The target is a DUF2267 domain-containing protein from Cytophagales.

Target sequence: MDFSKYAQKGNEFLVEVSKELGSDYTTKGAGRIVRSVLHVLRDLLSVEESLQLVSQLPMALKSVYVDGWTTHKPTKRIRHMGDFVTAVVLEDGDAGYNDFAAKKNGLNTIEVVFKVLNRHVSRGEMLDIKSVLPPELKPLCDVK

Starting minibinder sequence: MELEEFEDEEEFYRFMLNPLAKVIAQLRREREEDPDNPDLDRFIEMFRRDYRELQRSFEEQQQ

Computed backbone of the complex, before any changes:
């Protein structure tokens, strides 16, 4: 049950992700997946780029994005898609393997989150993110 | 995170408010170490505005 407009807007994002992932995923599972992907993305962006991104997110997801954030640490060096997959698995804790690696759908799971992000943030913002991502990760900003 | 699984409105608002308070505090500490960075003031004010909006919304729900 939604108690506020903030829960409604946050759940709309998670429902979109859940639907794209398929019948085996709940909004609870979508929540873990979204959190893990956003936290790894956060580690690849400068603070300035992160703040431009979060300004376009629903309030509940803005809070998810900044939860546990150490803004003064250097950005992580992730160069290859496999590094990104490994990072989201680790970020997701005990569920990480099942959410991202147990089937060949790990990359697809990450792509679904970016697909939904593309629907919710401006193309200009996605292109700004694309410009700072390592070359192997840039296609994530083009999934539709 | 299970936005639909909060059974208590206060718990949901704390879920949103607590990360904002922590990032604001962190950015204020960074501003002390980098006072010539005008972006830090902008970032702090953005999250403070969000925090105040959420507090106001929660108080209205309690009426």
């Amino acid at each position: 049950m939604d108690f506020s407009k903030y829960a409604q807007k946050g759940n709309e994002f998670l429902v979109e992700v859940s639907k794209e992932l398929g019948s085996d995923y709940t909004t609870k599972g979508a929540g873990r997946i979204v959190r893990s992907v956003l936290h790894v993305l956060r580690d690849l962006l400068s603070v300035e780029e992160s703040l431009q991104l979060v300004s376009q997110l629903p309030m509940a997801l803005k809070s998810v994005y900044v939860d546990g954030w150490t803004t003064h640490k250097p950005t992580k060096r992730i160069r290859h898609m496999g590094d990104f997959v490994t990072a989201v698995v680790l970020e997701d804790g005990d569920a990480g393997y099942n959410d991202f690696a147990a089937k060949k759908n790990g990359l697809n799971t990450i792509e679904v989150v970016f697909k939904v992000l593309n629907r919710h943030v401006s193309r200009g913002e996605m292109l700004d993110i694309k410009s700072v991502l390592p070359p192997e990760l840039k296609p994530l900003c083009d999934v539709k | 995170m299970e936005l639909e699984e909060f059974e208590d409105e206060e718990e949901f608002y704390r879920f949103m408010l607590n990360p904002l308070a922590k990032v604001i505090a962190q950015l204020r500490r960074e501003r002390e170490e980098d006072p010539d960075n005008p972006d830090l003031d902008r970032f702090i004010e953005m999250f403070r505005r969000d925090y105040r909006e959420l507090q106001r919304s929660f108080e209205e729900q309690q009426q």

All structures and effects described here come from computation, not from experimental measurement.

## Variant 1

Does changing serine 57 to glutamate, in the binder's second helix, damage the interface?

Result: Yes, predicted binding suffers, so the starting design remains the parent. Ser57 rests against target Tyr6, whereas glutamate only grazes target Phe3 and Tyr6. A longer, charged side chain probably suits this aromatic patch poorly.

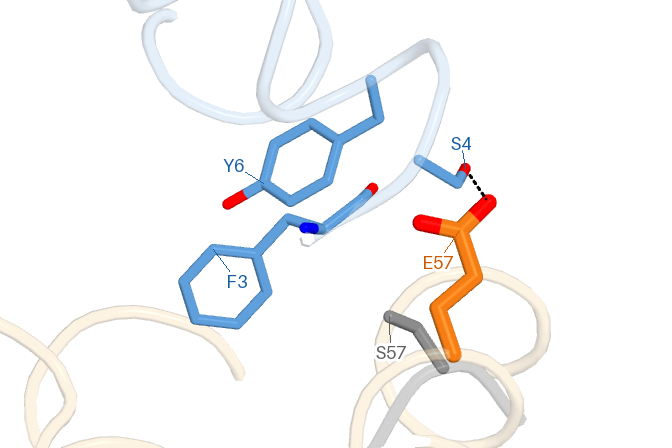
Serine 57 (gray) to glutamate (orange), with target Phe3, Ser4 and Tyr6 in blue. Dashes in these pictures mark polar contacts in a single prediction; the text goes by what most predictions agree on, which may be fewer bonds.

## Variant 2

Does leucine 3 to phenylalanine, in the binder's opening loop, leave binding intact?

Result: Yes, and it improves predicted binding, making this variant the parent. Leucine touches target Gly10, Asn11 and Leu14. The ring gives up Asn11 but adds target Ala7, Ala60, Leu61 and Val64, probably burying more nonpolar surface.

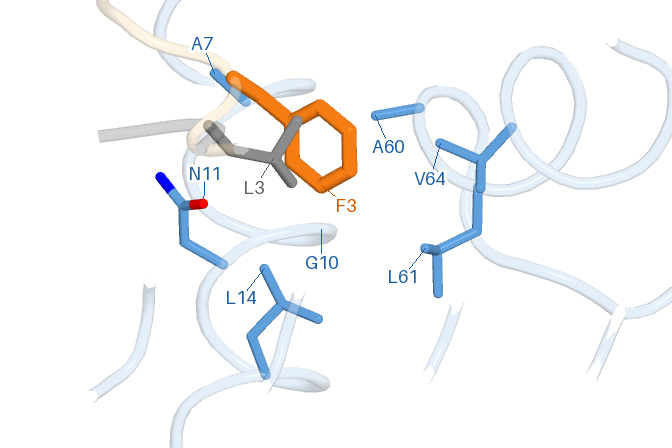
Leucine 3 to phenylalanine, with target Ala7, Leu14, Ala60, Leu61 and Val64.

## Variant 3

Does aspartate 8 to asparagine, in the same loop, improve recognition of the target?

Result: No, modelled recognition is essentially unaffected, and the parent stays. Neither side chain makes lasting contact with the target, which may be why the charge matters little.

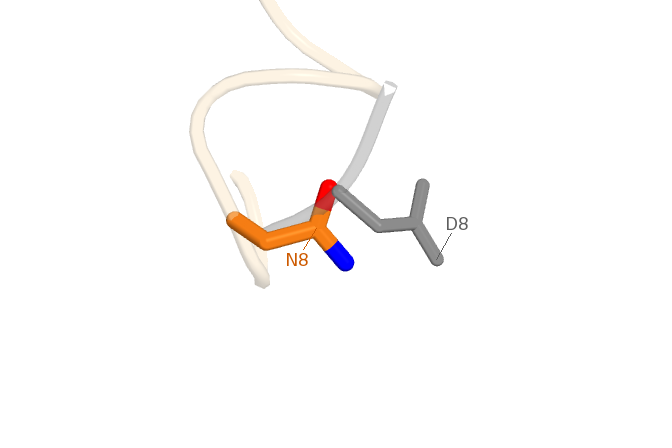
Aspartate 8 to asparagine, with no target residue nearby.

## Variant 4

What verdict would you give methionine 46 to serine together with leucine 54 to tyrosine, both in the second helix?

Result: Unfavourable; computed binding goes down, and both are dropped. Met46 lies against target Ser55, while serine only brushes target Leu51. Tyr54 trades target Phe3 for Tyr6 and stays on target Met59, adding a hydrogen bond to its backbone. Either replacement could be responsible.

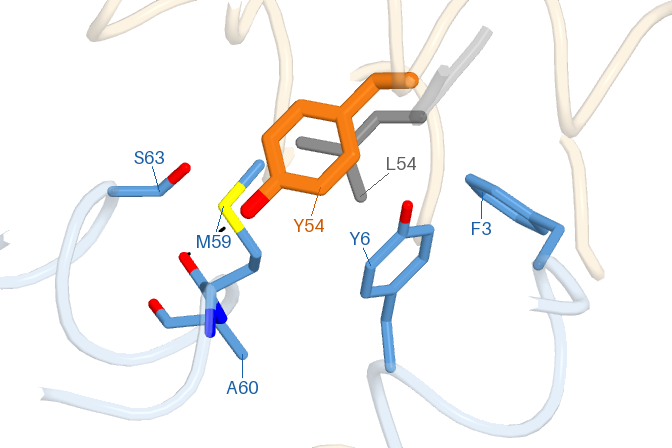
Leucine 54 to tyrosine, with target Phe3, Tyr6 and Met59.

## Variant 5

Is binder phenylalanine 3 to valine something you would regret ordering?

Result: Probably; predicted binding gets worse, so phenylalanine stays. Valine holds none of the ring's contacts, including target Leu14, Leu61 and Val64. It appears too short for a surface that leucine and phenylalanine both reach.

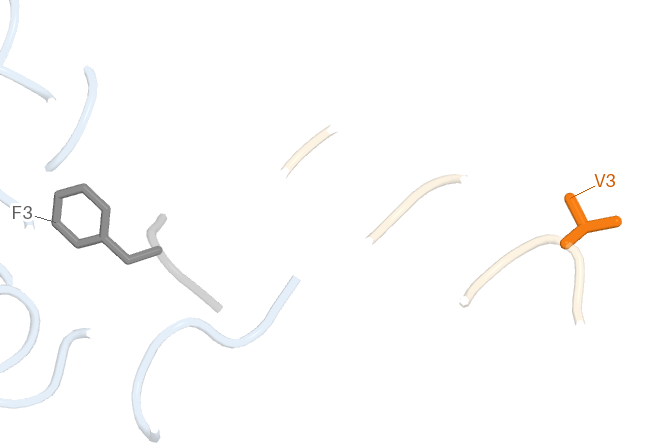
Phenylalanine 3 to valine, with no target residue close enough to show.

## Variant 6

Should phenylalanine 15 to tyrosine, in the first helix, be considered a gain-of-binding variant?

Result: No, the prediction is neutral, and the parent stays. Both rings merely skim target Ser63, so the added hydroxyl seems to have little to do.

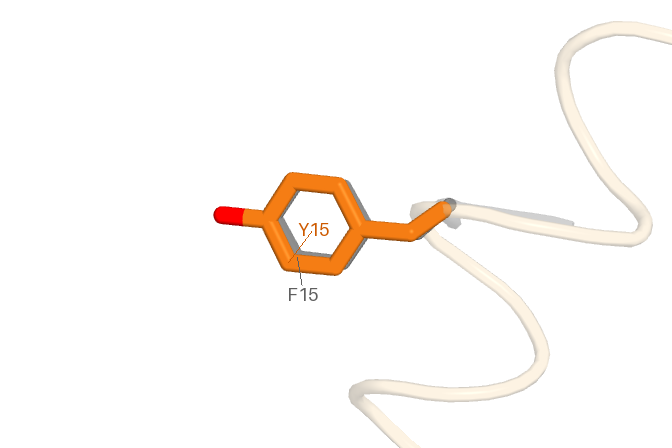
Phenylalanine 15 to tyrosine, with no target residue drawn.

## Variant 7

Can you tell whether glutamate 2 to leucine, in the opening loop, damages the interface?

Result: Binding is expected to hold, and the parent is unchanged. Glutamate lightly touches target Asn11, Thr27 and Lys28, while leucine settles against target Leu14, Thr27 and Lys28. The contacts do not explain why closer packing brings no gain.

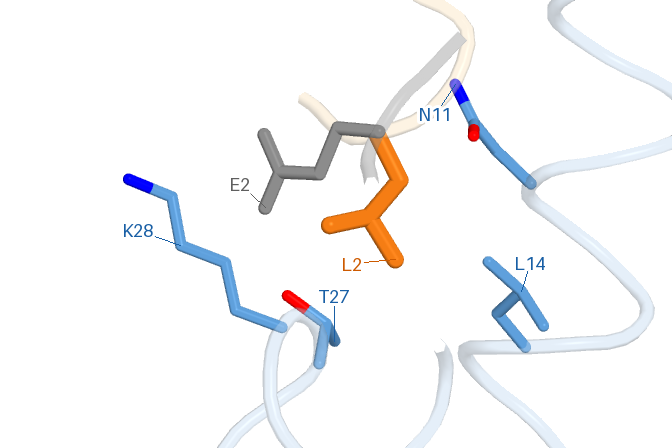
Glutamate 2 to leucine, with target Asn11, Leu14, Thr27 and Lys28.

## Variant 8

Does phenylalanine 6 to tyrosine, also in the loop, leave binding intact?

Result: No, it impairs modelled binding and is dropped. Binder Phe6 sits against target Phe3, which tyrosine scarcely reaches. The hydroxyl may be awkward to accommodate while this ring is packed there.

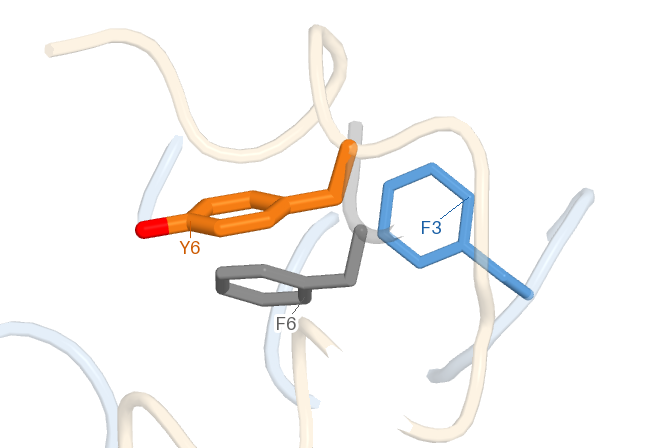
Phenylalanine 6 to tyrosine, with target Phe3.

## Variant 9

Do phenylalanine 12 to methionine and methionine 46 to leucine, one in each helix, confer improved recognition?

Result: Yes, predicted recognition improves, and this becomes the parent. Met12 keeps target Phe3 and adds Ala7, perhaps through its flexibility, while Leu46 loses target Ser55 and grazes Leu51. The loop also shifts: binder Glu4 gains a salt bridge to target Lys28, and binder Phe3 trades target Ala7, Gly10 and Ala60 for Gly31. Neither replacement can be credited alone.

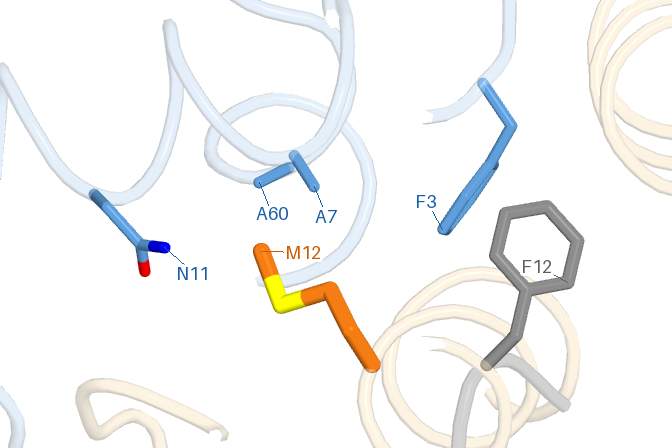
Phenylalanine 12 to methionine, with target Phe3, Ala7, Asn11 and Ala60.

## Variant 10

What verdict would you give serine 57 to glutamate in this parent?

Result: Strongly unfavourable; computed binding falls sharply, and serine stays. Serine fits against target Phe3 and Tyr6. Glutamate loses the former and approaches target Asp2, where like charges probably repel. Binder Glu4 also loses its salt bridge.

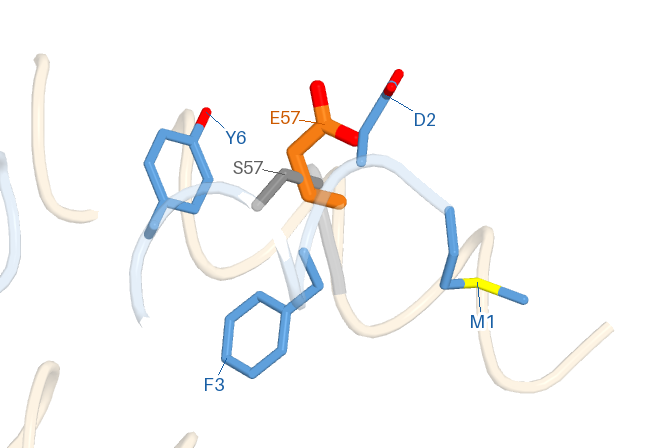
Serine 57 to glutamate, with target Asp2, Phe3 and Tyr6.

## Variant 11

Would you regret ordering lysine 22 to arginine, in the first helix?

Result: Not really; predicted binding is about the same, and the parent stays. Lysine has no stable partner, whereas arginine forms a salt bridge with target Asp67. Water competes for exposed charges, which may limit the pair's value.

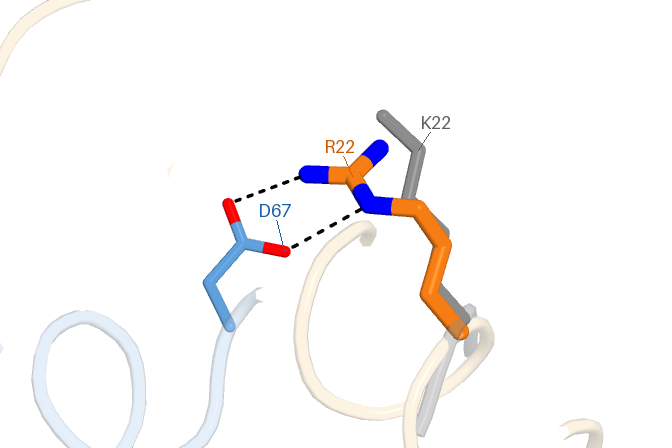
Lysine 22 to arginine, with target Asp67.

## Variant 12

Should glutamate 9 to aspartate, in the first helix, count as a gain of binding?

Result: No, it is neutral in the model and is not kept. The shorter acid still touches target Phe3 but loses its packing and hydrogen bond with target Ser4, suggesting that this link is dispensable.

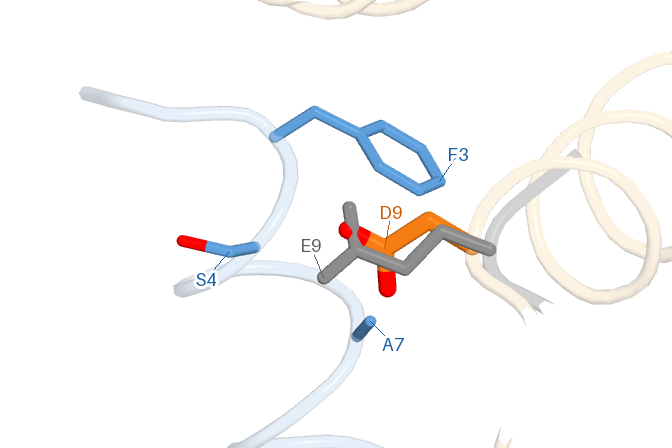
Glutamate 9 to aspartate, with target Phe3, Ser4 and Ala7.

## Variant 13

Does phenylalanine 6 to tyrosine, combined with glutamate 33 to asparagine in the first helix, damage the interface?

Result: No, predicted binding holds, and the parent stays. Only faint contacts disappear, from Phe6 to target Asn11 and from Glu33 to target His72. In this parent Phe6 no longer leans on target Phe3, which may explain why tyrosine is now tolerated.

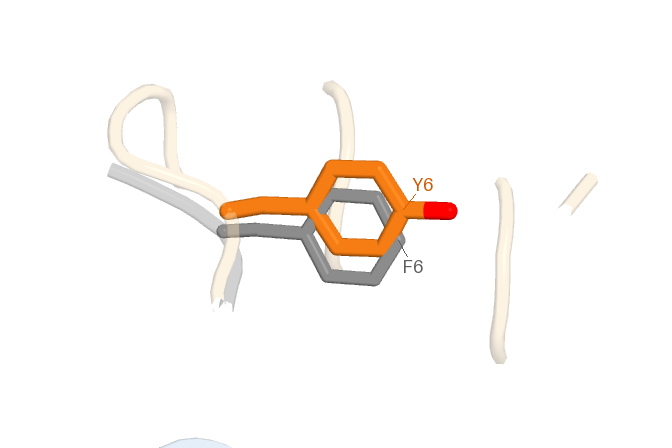
Phenylalanine 6 to tyrosine, with no target residue nearby.

## Variant 14

Does methionine 12 to arginine, in the first helix, leave binding intact?

Result: No, it impairs predicted binding, so methionine stays. Both residues touch target Phe3 and Ala7, so the cost may lie in placing charge against nonpolar groups. Binder Glu4 and Glu9 also lose packing against target Lys28 and Ser4, respectively.

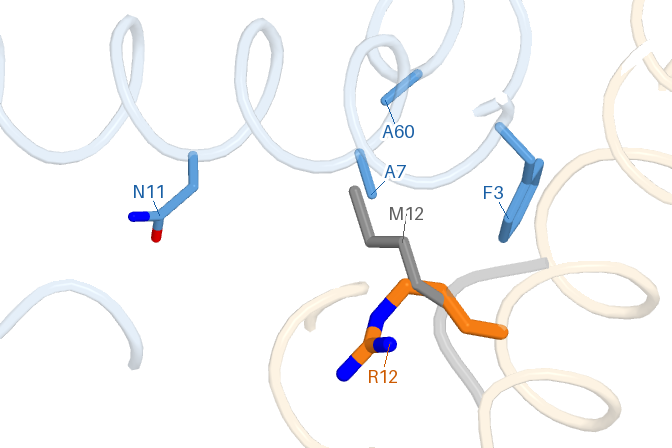
Methionine 12 to arginine, with target Phe3, Ala7, Asn11 and Ala60.

## Variant 15

Do proline 19 to histidine and glutamate 33 to histidine, both in the first helix, improve recognition?

Result: No, modelled recognition worsens greatly, and both are dropped. In the parent, Pro19 nestles against target Ser63 and Asp67, while Glu33 just reaches target His72. The variant cannot be placed reliably on the target. Crowding at position 19 is plausible, but neither histidine is tested alone.

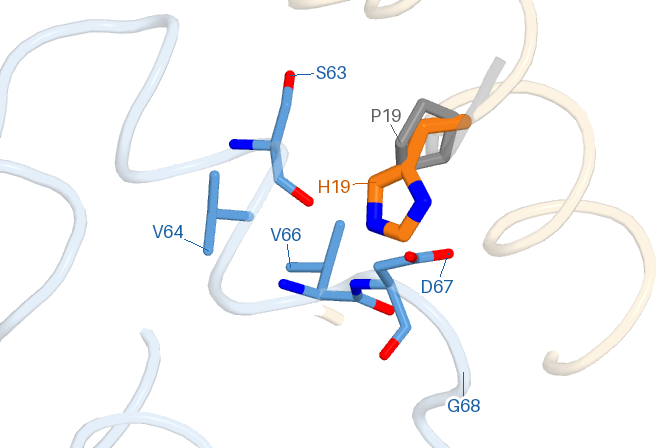
Proline 19 to histidine, overlaid on the parent's pose, with target Ser63, Val66 and Asp67.

## Variant 16

What is your verdict on leucine 54 to isoleucine, in the second helix?

Result: Unfavourable; expected binding goes down, and leucine stays. Isoleucine keeps target Phe3 and Met59 but loses target Tyr6, and binder Glu4 loses its salt bridge. The two side chains are equal in size, so branching probably matters here.

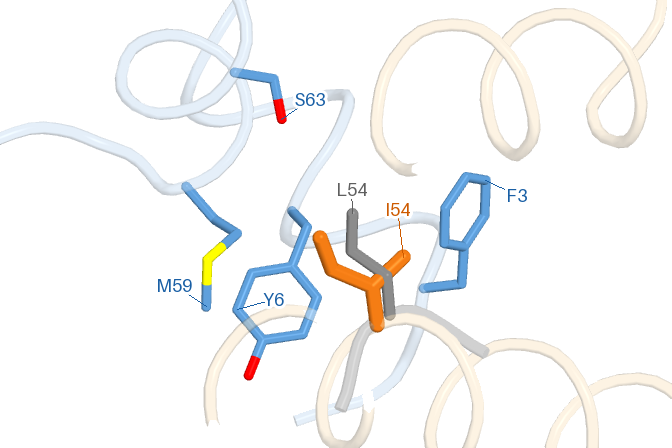
Leucine 54 to isoleucine, with target Phe3, Tyr6 and Met59.

## Variant 17

Would you regret ordering glutamate 5 to glutamine in the loop, with tyrosine 13 to lysine in the first helix?

Result: Probably; computed binding gets worse, and neither is kept. Gln5 lets go of target Asn11 and Thr27, while Lys13 only grazes target Phe3, against which tyrosine rests. Lost aromatic packing may contribute, but the two effects cannot be separated.

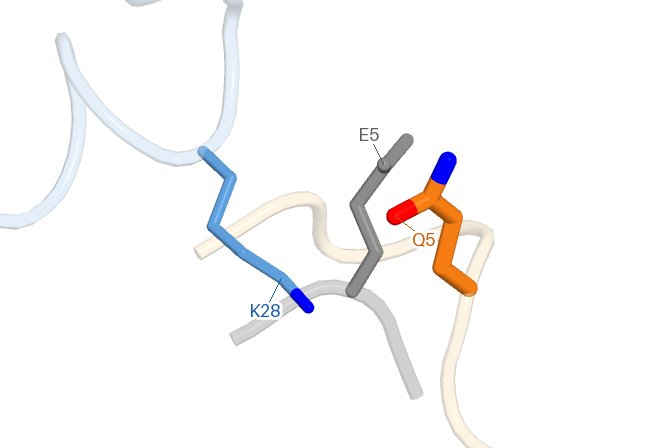
Glutamate 5 to glutamine, with target Lys28.

## Variant 18

Is phenylalanine 47 to glutamine, in the second helix, a gain-of-binding variant?

Result: No, predicted binding is flat, and the parent stays. The ring covers target Leu51, Val66 and Trp69, whereas glutamine only brushes target Val54 and Val66. Binder Phe43 picks up target Ser50 and Val66, possibly compensating.

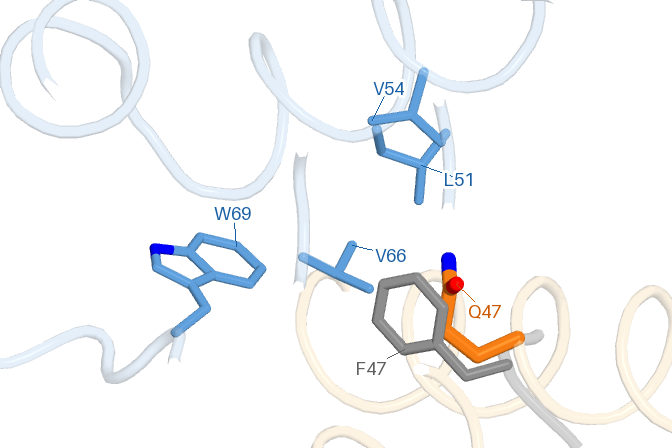
Phenylalanine 47 to glutamine, with target Leu51, Val54, Val66 and Trp69.

## Variant 19

Does methionine 16 to serine, in the first helix, damage the interface?

Result: Yes, predicted binding suffers severely, and methionine stays. Met16 lies against target Phe3, Met59 and Ala60, with its backbone hydrogen bonded to target Ser63. Serine yields no dependable bound structure, probably because it is too small and polar to fill that space.

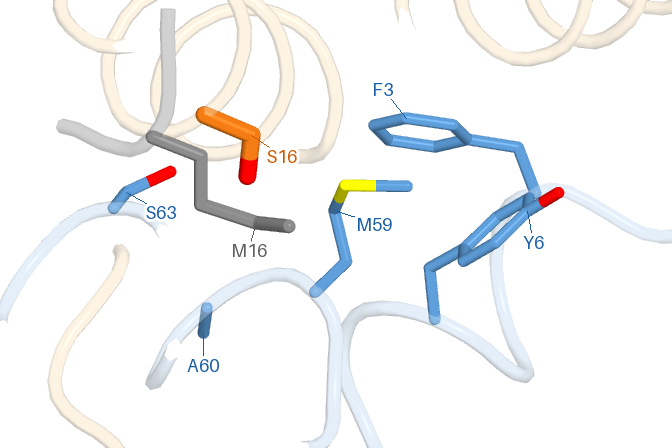
Methionine 16 to serine, with target Phe3, Met59, Ala60 and Ser63.

## What the target wants

The best design is variant 9: MEFEEFEDEEEMYRFMLNPLAKVIAQLRREREEDPDNPDLDRFIELFRRDYRELQRSFEEQQQ

It carries leucine 3 to phenylalanine, phenylalanine 12 to methionine and methionine 46 to leucine. Its interface is confidently modelled, and it is predicted to bind far better than the starting design.

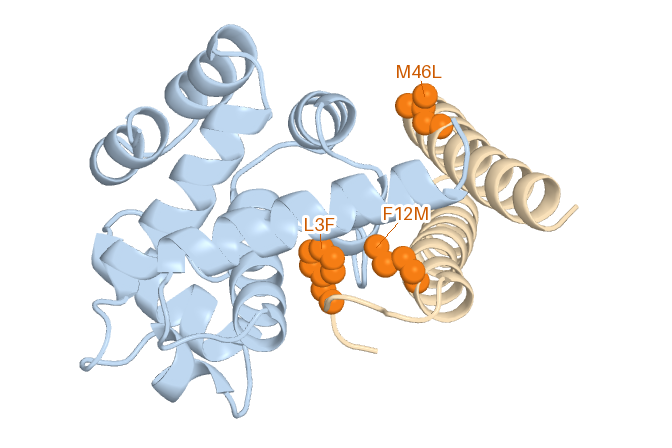
The final complex, with the target pale blue, the binder pale orange and the replaced side chains as orange spheres.

The predictions favour a large hydrophobic residue at binder position 3, facing target Leu14, Leu61 and Val64, where phenylalanine outperforms leucine and valine. Around target Phe3, Tyr6, Ala7 and Met59, they favour a long nonpolar methionine at binder position 16, methionine over arginine at 12, leucine over isoleucine at 54, and a small, neutral serine over glutamate at 57. Binder Tyr13, Pro19 and Leu46 are reasonable to keep, though their evidence comes only from paired replacements.

The replacements tried at binder positions 2, 8, 9, 15, 22 and 47 make little predicted difference, even when they add packing or a salt bridge. Overall, the predictions favour preserving close nonpolar fit, and they argue against shrinking binder residues 3 or 16, adding a hydroxyl to Phe6 when it is packed, or placing a positive charge at 12 or a negative one at 57.